Antibody Fv variants against an anti-anti-sigma factor

The target is an anti-anti-sigma factor from Streptomyces.

Target sequence: MSLNSIELARQDRVAVVTLRHDIDLENGSEVTAAFQRARTESGTEATLLDLAELTFADSALLNLILLARAEHEQAQRPFVLCGPLHSAIQRLFEITGVIDILIVADTHEDGLRQLNKLLDG

Starting design, numbered sequentially along each chain: VH: QVQLVQSGAEVKKPGASVKVSCKASGYTFTSEGTHWVRQAPGQGLEWMGYIHANFGITKYNEKFKGKATMTSDTSASTAYMELSSLRSDDTAVYYCARLKVPTLLLEYWGQGTTVTVSS VL: DIVMTQSPSTLSASVGDRVTITCKASQSIDDFLAWYQQKPGKAPKLLISDASTLQSGVPSRFSGSGSGTEFTLTISSLQPDDFATYFCQQDDSVPFTFGQGTKLEIK

The two are predicted to dock like this:
């Protein structure tokens, strides 16, 4: 387990999952658990996935993020990602095309703003 | 151990269509995309686009929008590319390839499908 | 689109020769450059990724160098098996684009 690689926190009515450093297949169960806990976090209505400190990801993480999006959609729970993305992660998202099906805000603050808008509408 | 096996050669008349298949076997990540690349006789390689089967993500090189349609059957581990309104300059070898993540390399290639368009 | 320009388009050489093929990108692609070998009737085979990383099973006489806009594939001592067409490809962004190819022929 990496130091603080995967963090779940709460910011008002938003559960915040933060991924840091290198996240790969070895972190799969921890990431899955974090997404599950975020989705059911008491007193929250939305999830922000903060990727600003993520420096490496593989197909396993990409699959888990897309699964989390689908599970949040099923639960009618807003799910937004935020950067600023490191260039390697940006390239990964752009070349695989997942950037086109995920909501990725430019910053943490913009991500919260978008989520609050979705919750108030 | 990953293998991509494409359908056999096709001879078509102008105006027809053709559907090329690309079946994956061996170890396969579901989020990996199938890319299509063409090579006209005596020419270089042109990237046509990709489809990521499980997510329904399809992206076309602008040159091939309207000409190519990419689909998939995830239960059969097979990607398809259909070429419509064939012309003689569509004569080429068409390759499928799998992008390896996270390296983003086209490491695994099918054997190629020759499509010949002639009167 | 990022244009990849290879030179030369044809290269005649003998077994044992050292050969160099150059690939130029129309904009910086950092080190996101791959080299492929293609023999007649066969699919391209990946030789080198990230400008200089030799793929598993590729003979050490192959090497790659460069970054930014200019890249080189070198074969230090040609073997009979090396006569083929070589392509560079940028994988910095889609659409992926290829050089036009360099045909390496027996002199």
């Amino acid at each position: 387990m990496s130091l603080n690689s995967i963090e779940l926190a709460r910011q008002d009515r938003v559960a915040v999952v933060t991924l840091r450093h290198d996240i790969d297949l070895e972190n799969g169960s921890e990431v899955t658990a974090a997404f599950q806990r975020a989705r059911t976090e008491s007193g929250t209505e939305a999830t922000l996935l903060d990727l600003a400190e993520l420096t490496f990801a593989d197909s396993a993480l990409l699959n888990l993020i897309l699964l989390a999006r689908a599970e949040h959609e099923q639960a009618q729970r807003p799910f937004v990602l935020c950067g600023p993305l490191h260039s390697a992660i940006q390239r990964l998202f752009e070349i695989t095309g997942v950037i086109d099906i995920l909501i990725v805000a430019d910053t943490h603050e913009d991500g919260l703003r978008q989520l609050n808008k979705l919750l108030d509408g | 151990q990953v293998q991509l096996v494409q359908s056999g050669a096709e001879v078509k008349k102008p105006g027809a269509s053709v559907k090329v298949s690309c079946k994956a076997s061996g170890y396969t990540f579901t989020s990996e995309g199938t890319h299509w690349v063409r090579q006209a006789p005596g020419q270089g390689l042109e990237w046509m686009g990709y489809i990521h089967a499980n997510f329904g993500i399809t992206k076309y090189n602008e040159k091939f929008k309207g000409k190519a349609t990419m689909t998939s059957d995830t239960s059969a581990s097979t990607a398809y590319m259909e070429l419509s309104s064939l012309r003689s300059d569509d004569t080429a070898v068409y390759y499928c390839a799998r992008l390896k993540v996270p390296t983003l390399l086209l490491e695994y290639w099918g054997q190629g499908t020759t499509v010949t368009v002639s009167s | 689109d990022i244009v990849m320009t290879q030179s030369p388009s044809t290269l005649s050489a003998s077994v044992g020769d050292r050969v160099t093929i150059t690939c130029k990108a129309s904009q910086s692609i950092d080190d996101f450059l791959a080299w492929y070998q293609q023999k007649p009737g066969k699919a391209p085979k990946l030789l080198i990724s990230d400008a200089s990383t030799l793929q598993s099973g590729v003979p050490s006489r192959f090497s790659g160098s460069g970054s930014g806009t200019e890249f080189t594939l070198t074969i230090s001592s040609l073997q009979p098996d090396d006569f083929a067409t070589y392509f560079c490809q940028q994988d910095d962004s889609v659409p992926f684009t290829f050089g036009q190819g360099t045909k390496l022929e027996i002199k």

All structures and binding effects described here are predicted by computer, not measured at the bench.

1. The first candidate combines heavy Asn54Gly with heavy Ile57Phe, and its predicted binding is stronger than the starting design's. Both positions lie in CDR-H2. Heavy Ile57 rests against target Gly97, Val98 and Ile101, while the larger phenylalanine trades Val98 for target Leu66. Heavy position 54 has no steady target contact with either residue. Elsewhere, heavy Ser31 gains a backbone hydrogen bond to target Asn63, and heavy Tyr50 loses its bond to the backbone of target Ile95. The ring may suit this hydrophobic patch, or glycine may ease the loop's turn, but their effects cannot be separated. This becomes the working design.

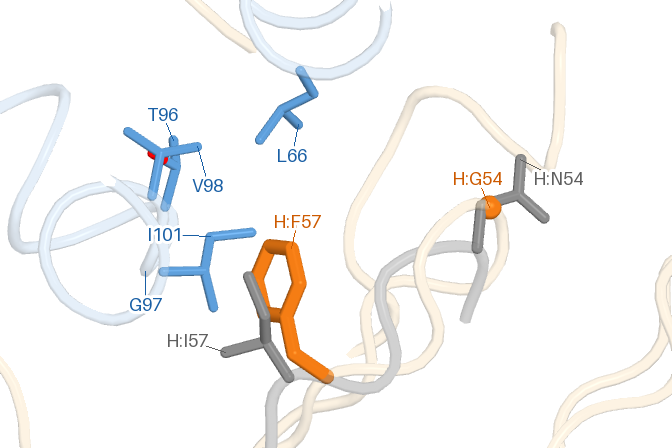
Heavy Ile57Phe and Asn54Gly with target Leu66, Gly97, Val98 and Ile101, showing old side chains in gray, new ones in orange and target residues in blue. The close-ups each come from a single predicted structure, whose polar contacts are dashed; a bond that most other predictions lack is treated as absent in the text.

2. With heavy Pro102Ile and light Val94Ser, predicted binding is far weaker than the working design's. Heavy Pro102 in CDR-H3 lies against target Phe56, and light Val94 in CDR-L3 grazes target Glu94 and Ile95. The candidate cannot be placed reliably on the target, so its contacts are unknown. Losing proline's rigidity or valine's hydrophobic surface could each be costly.

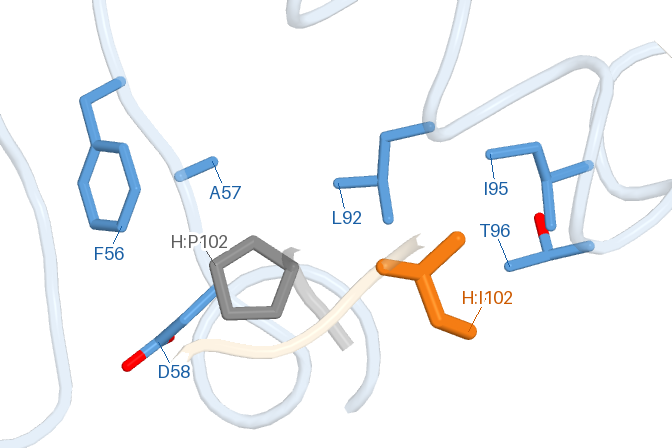
Heavy Pro102Ile with target Phe56, Ala57, Asp58 and Leu92.

3. Heavy Tyr50Asp with heavy Thr103Arg underperforms in silico. Heavy Tyr50 in CDR-H2 covers target Thr96 and hydrogen-bonds to the backbone of target Gly97, whereas aspartate only brushes target Ile95 and Thr96. In CDR-H3, heavy Thr103 has no lasting contact, and arginine just reaches target Arg91. Both the lost ring and the meeting of positive charges are plausible penalties. Neither substitution is kept.

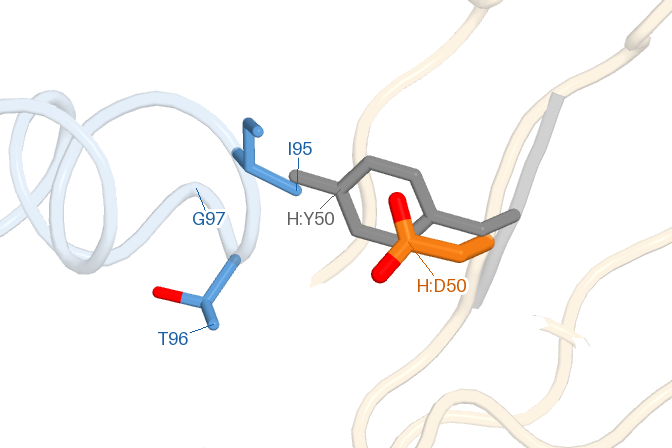
Heavy Tyr50Asp with target Ile95, Thr96 and Gly97.

4. Pairing light Phe32Asp with light Phe96Val greatly reduces predicted binding. In the working design, light Phe32 in CDR-L1 leans on target Arg91, and light Phe96 in CDR-L3 meets target Ile95. Aspartate could in principle pair with arginine, but no dependable complex emerges to support that idea. Removing both rings probably strips away too much packing surface.

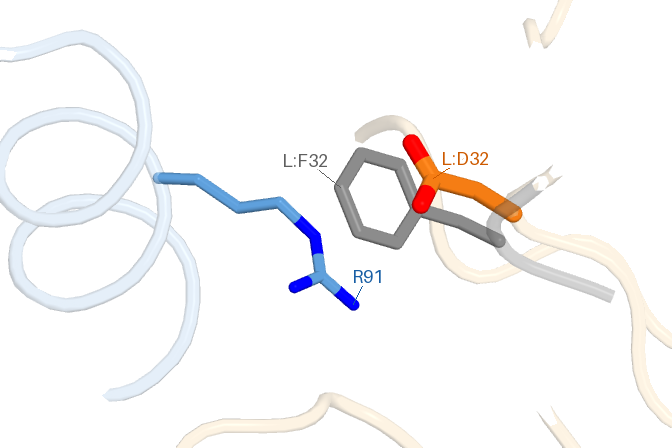
Light Phe32Asp beside target Arg91, with the variant laid onto the working design's pose.

5. The candidate carrying heavy Phe57Tyr and heavy Pro102Ser is far inferior by the score. Heavy Phe57 contacts target Leu66, Gly97 and Ile101, and heavy Pro102 contacts target Phe56, but the placement of their replacements is uncertain. Each substitution brings a hydroxyl to a largely nonpolar contact, and serine may also loosen CDR-H3. The working design stands.

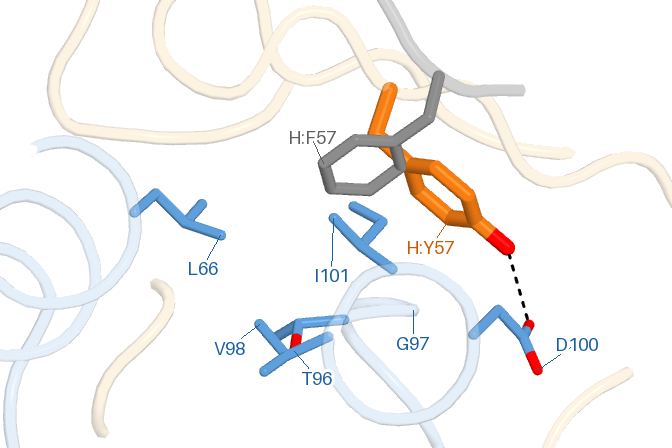
Heavy Phe57Tyr with target Leu66, Gly97, Asp100 and Ile101.

6. Heavy Tyr50Phe, on its own, improves predicted binding. The ring stays against target Thr96, while the hydrogen bond to the backbone of target Gly97 disappears with the hydroxyl. A buried polar group must give up its bonds to water, and this one may not have repaid that cost. Read alongside candidate 3, the result suggests that the ring is the useful part. This candidate is the new working design.

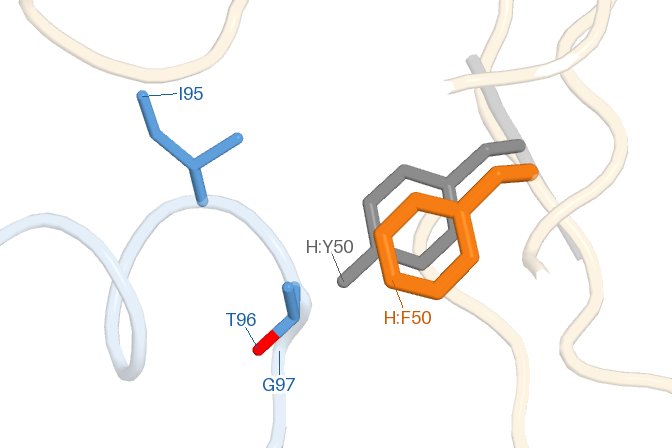
Heavy Tyr50Phe with target Ile95, Thr96 and Gly97.

7. Heavy Leu104Tyr together with light Ser93Ile underperforms by a wide margin in silico. Heavy Leu104 in CDR-H3 nestles among target Arg91, Leu92 and Ile95, whereas light Ser93 in CDR-L3 only skims Ile95. The new complex is too uncertain to interpret. Tyrosine may be too long for leucine's niche, though the bulkier light-chain residue could also contribute.

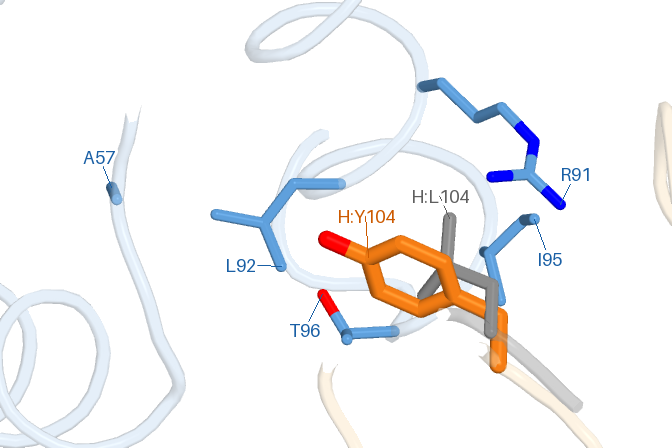
Heavy Leu104Tyr with target Arg91, Leu92 and Ile95.

8. After the single substitution heavy Val101Ser, predicted binding is much weaker. This CDR-H3 valine sits against target Asp58 and Ser59, and the serine candidate has no reliable bound arrangement. Polar neighbors do not necessarily call for a polar partner: valine's branched shape probably fills space or supports the loop in a way serine cannot.

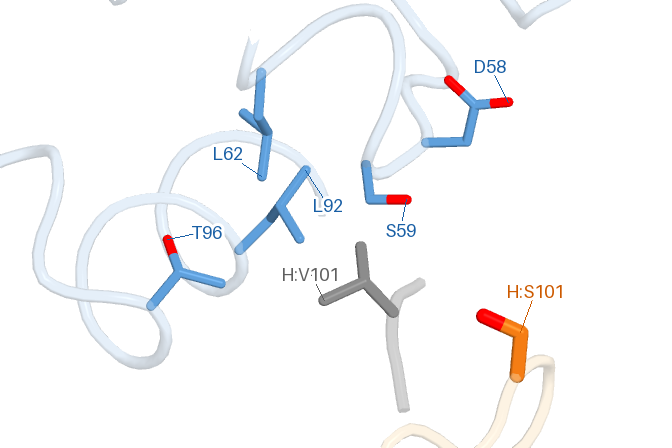
Heavy Val101Ser with target Asp58, Ser59 and Leu62, the variant laid onto the working design's pose.

9. Combining heavy Phe50Leu and light Val94Phe gives a candidate that is greatly inferior by the score. Beforehand, heavy Phe50 meets target Thr96 and light Val94 meets target Ile95; afterward, contacts cannot be assigned with confidence. Leucine may leave a gap where the flat ring was, and phenylalanine may crowd a space suited to valine. Both are dropped.

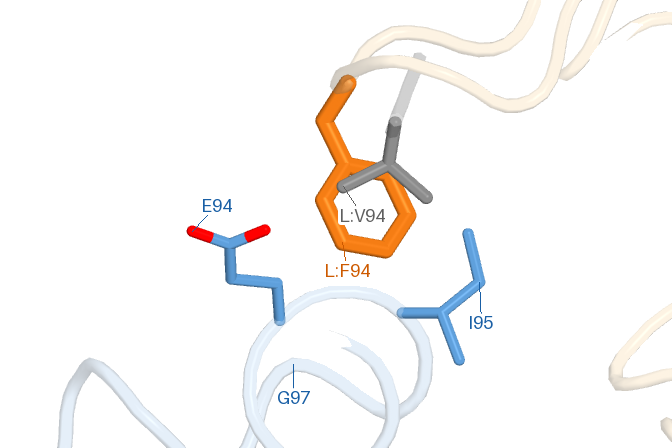
Light Val94Phe with target Glu94, Ile95 and Gly97.

10. Light Phe96Trp alone sharply reduces predicted binding. Phenylalanine presses against target Ile95, while tryptophan yields no trustworthy model of the complex. Aromatic character is apparently not enough. Since the smaller valine also appears in a poorly performing pair, the likely requirement is a close match in size.

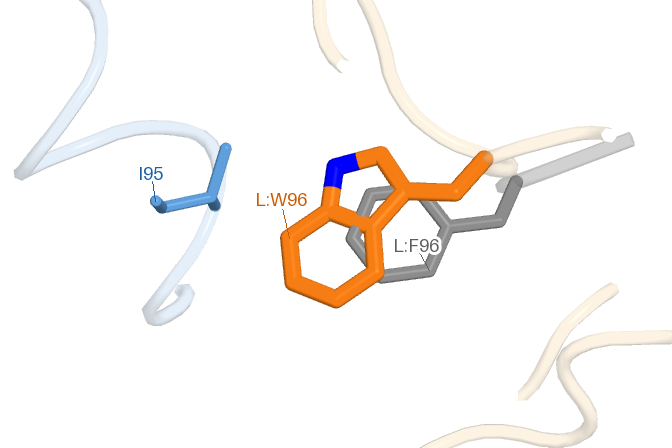
Light Phe96Trp beside target Ile95.

11. Heavy Leu99Val and light Phe32Leu together make predicted binding far weaker. Heavy Leu99 in CDR-H3 touches target Ile95, and light Phe32 lies along target Arg91. How the candidate would sit is unresolved. Both replacements remain hydrophobic, but valine has less reach, and leucine lacks the aromatic face that can attract arginine's positive charge. Either loss could matter.

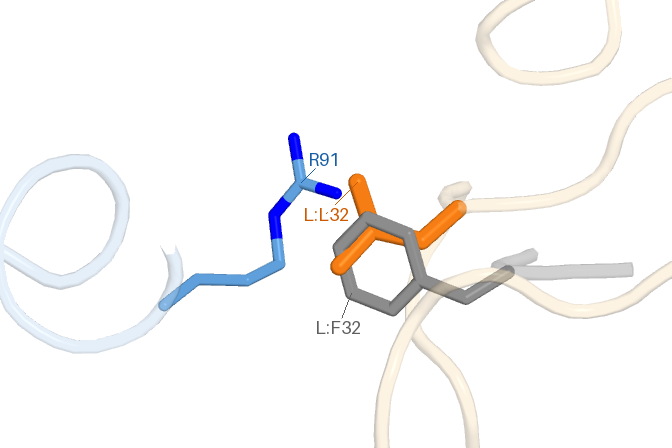
Light Phe32Leu beside target Arg91.

12. The light Phe32Trp candidate underperforms the working design in silico. Old and new rings both rest on target Arg91, so the contacts do not explain the decline. It is milder than with the pairs containing aspartate or leucine here, which is consistent with a preference for a ring, although those candidates carry other substitutions. Phenylalanine stays.

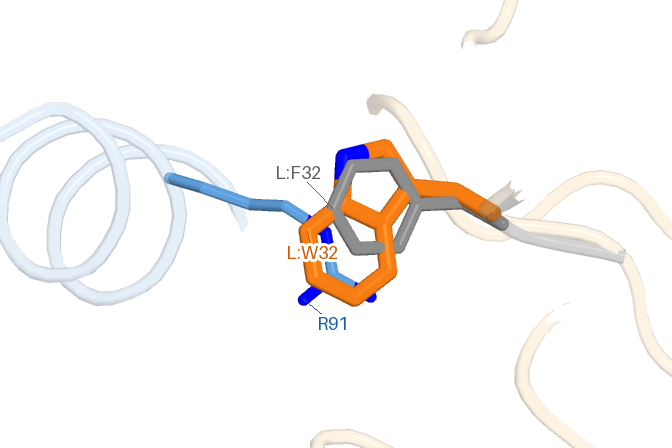
Light Phe32Trp beside target Arg91.

13. With heavy Ser31Asp, predicted binding is essentially unchanged. This CDR-H1 position keeps its backbone hydrogen bond to target Asn63, and aspartate adds further hydrogen bonding and packing with the same residue. The cost of drawing a charged group out of water may cancel that gain. The working design retains serine.

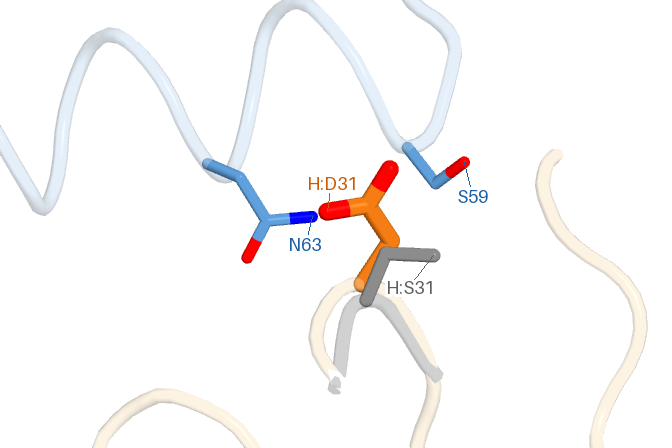
Heavy Ser31Asp with target Ser59 and Asn63.

14. Heavy Pro102His is far inferior by the score. Histidine preserves the contact with target Phe56 and adds target Asp58. Elsewhere, heavy Phe57 reaches target Asp100 and heavy Val101 reaches target Thr96, but heavy Ser31 and His52 lose their hydrogen bonds to target Asn63, and heavy Phe55 leaves target Leu67. These scattered changes suggest that proline sets a loop shape on which the wider interface depends, a reading that also fits candidates 2 and 5.

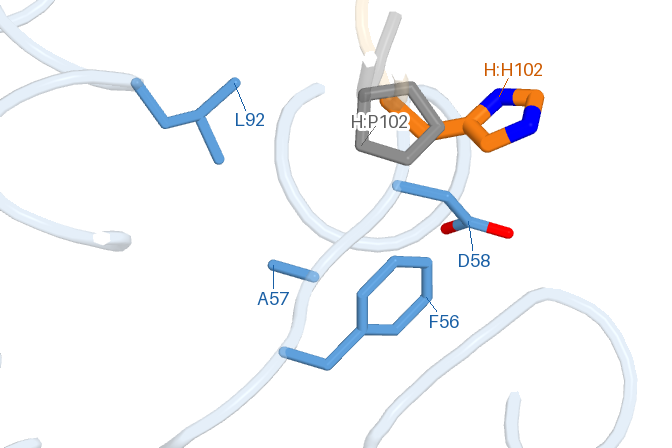
Heavy Pro102His with target Phe56, Ala57, Asp58 and Leu92.

15. Heavy Phe57Thr with light Val94Ile outperforms the working design in silico. Threonine gives up target Leu66, keeps Gly97 and Ile101, regains Val98, and hydrogen-bonds to the backbone of target Thr96. Light Ile94 meets target Ile95 as valine did, with a little more hydrocarbon. Heavy Phe50 now also reaches target Ile95, and heavy Phe55 exchanges target Leu67 for Ser59 and Leu62. Heavy Ser31 and His52 lose their hydrogen bonds to target Asn63, so those bonds appear dispensable. The gain may come from either substitution, and both are carried forward.

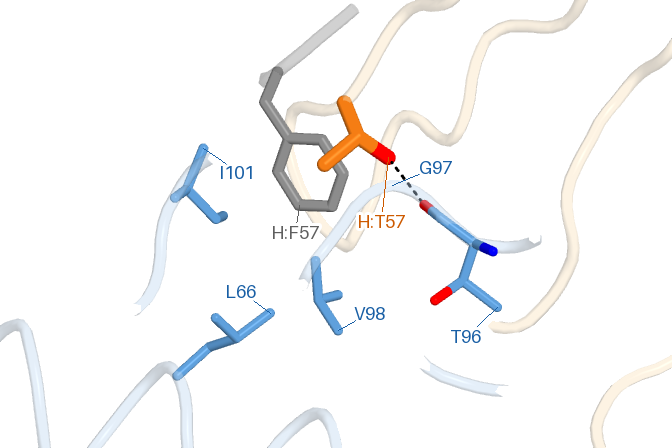
Heavy Phe57Thr with target Leu66, Thr96, Gly97, Val98 and Ile101.

Candidate 15 is the best design overall, with far stronger predicted binding than the start. Its net substitutions are heavy Tyr50Phe, Asn54Gly and Ile57Thr, and light Val94Ile.

Final design: VH: QVQLVQSGAEVKKPGASVKVSCKASGYTFTSEGTHWVRQAPGQGLEWMGFIHAGFGTTKYNEKFKGKATMTSDTSASTAYMELSSLRSDDTAVYYCARLKVPTLLLEYWGQGTTVTVSS VL: DIVMTQSPSTLSASVGDRVTITCKASQSIDDFLAWYQQKPGKAPKLLISDASTLQSGVPSRFSGSGSGTEFTLTISSLQPDDFATYFCQQDDSIPFTFGQGTKLEIK

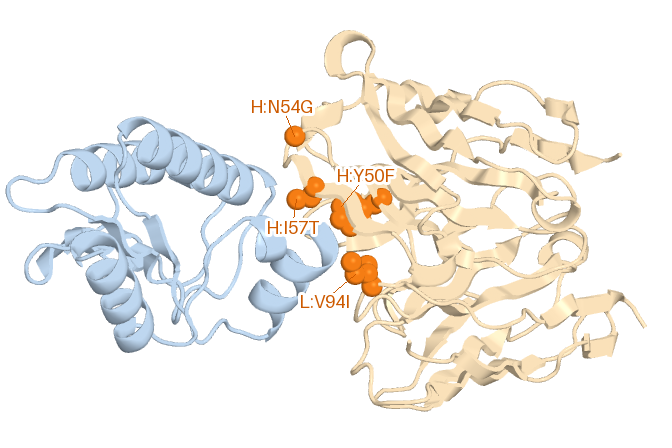
The final complex, with the target in pale blue, the binder in pale orange and side chains that differ from the start as orange spheres.

Against this target, the predictions favor closely fitted hydrophobic side chains around target Ile95 and Thr96, supplied by heavy Phe50 and Leu104 and light Ile94 and Phe96. Heavy Phe55 extends the packing across target Leu62, Leu66 and Val98. Target Arg91 is best served by phenylalanine at light 32, alongside a salt bridge from light Asp91 and backbone hydrogen bonds from light Asp91 and Asp92. Heavy Lys59 pairs with target Asp100, though no substitution tests either salt bridge.

In CDR-H3, the predictions favor valine at heavy 101 and proline at heavy 102. Heavy 57 accepts several shapes, with threonine offering both packing and a bond to the target backbone. The clearest things to avoid are tryptophan at light 32 or 96, serine at heavy 101, replacing heavy Pro102, and a hydroxyl on the ring at heavy 50. Side-chain fit appears to matter more than added contacts.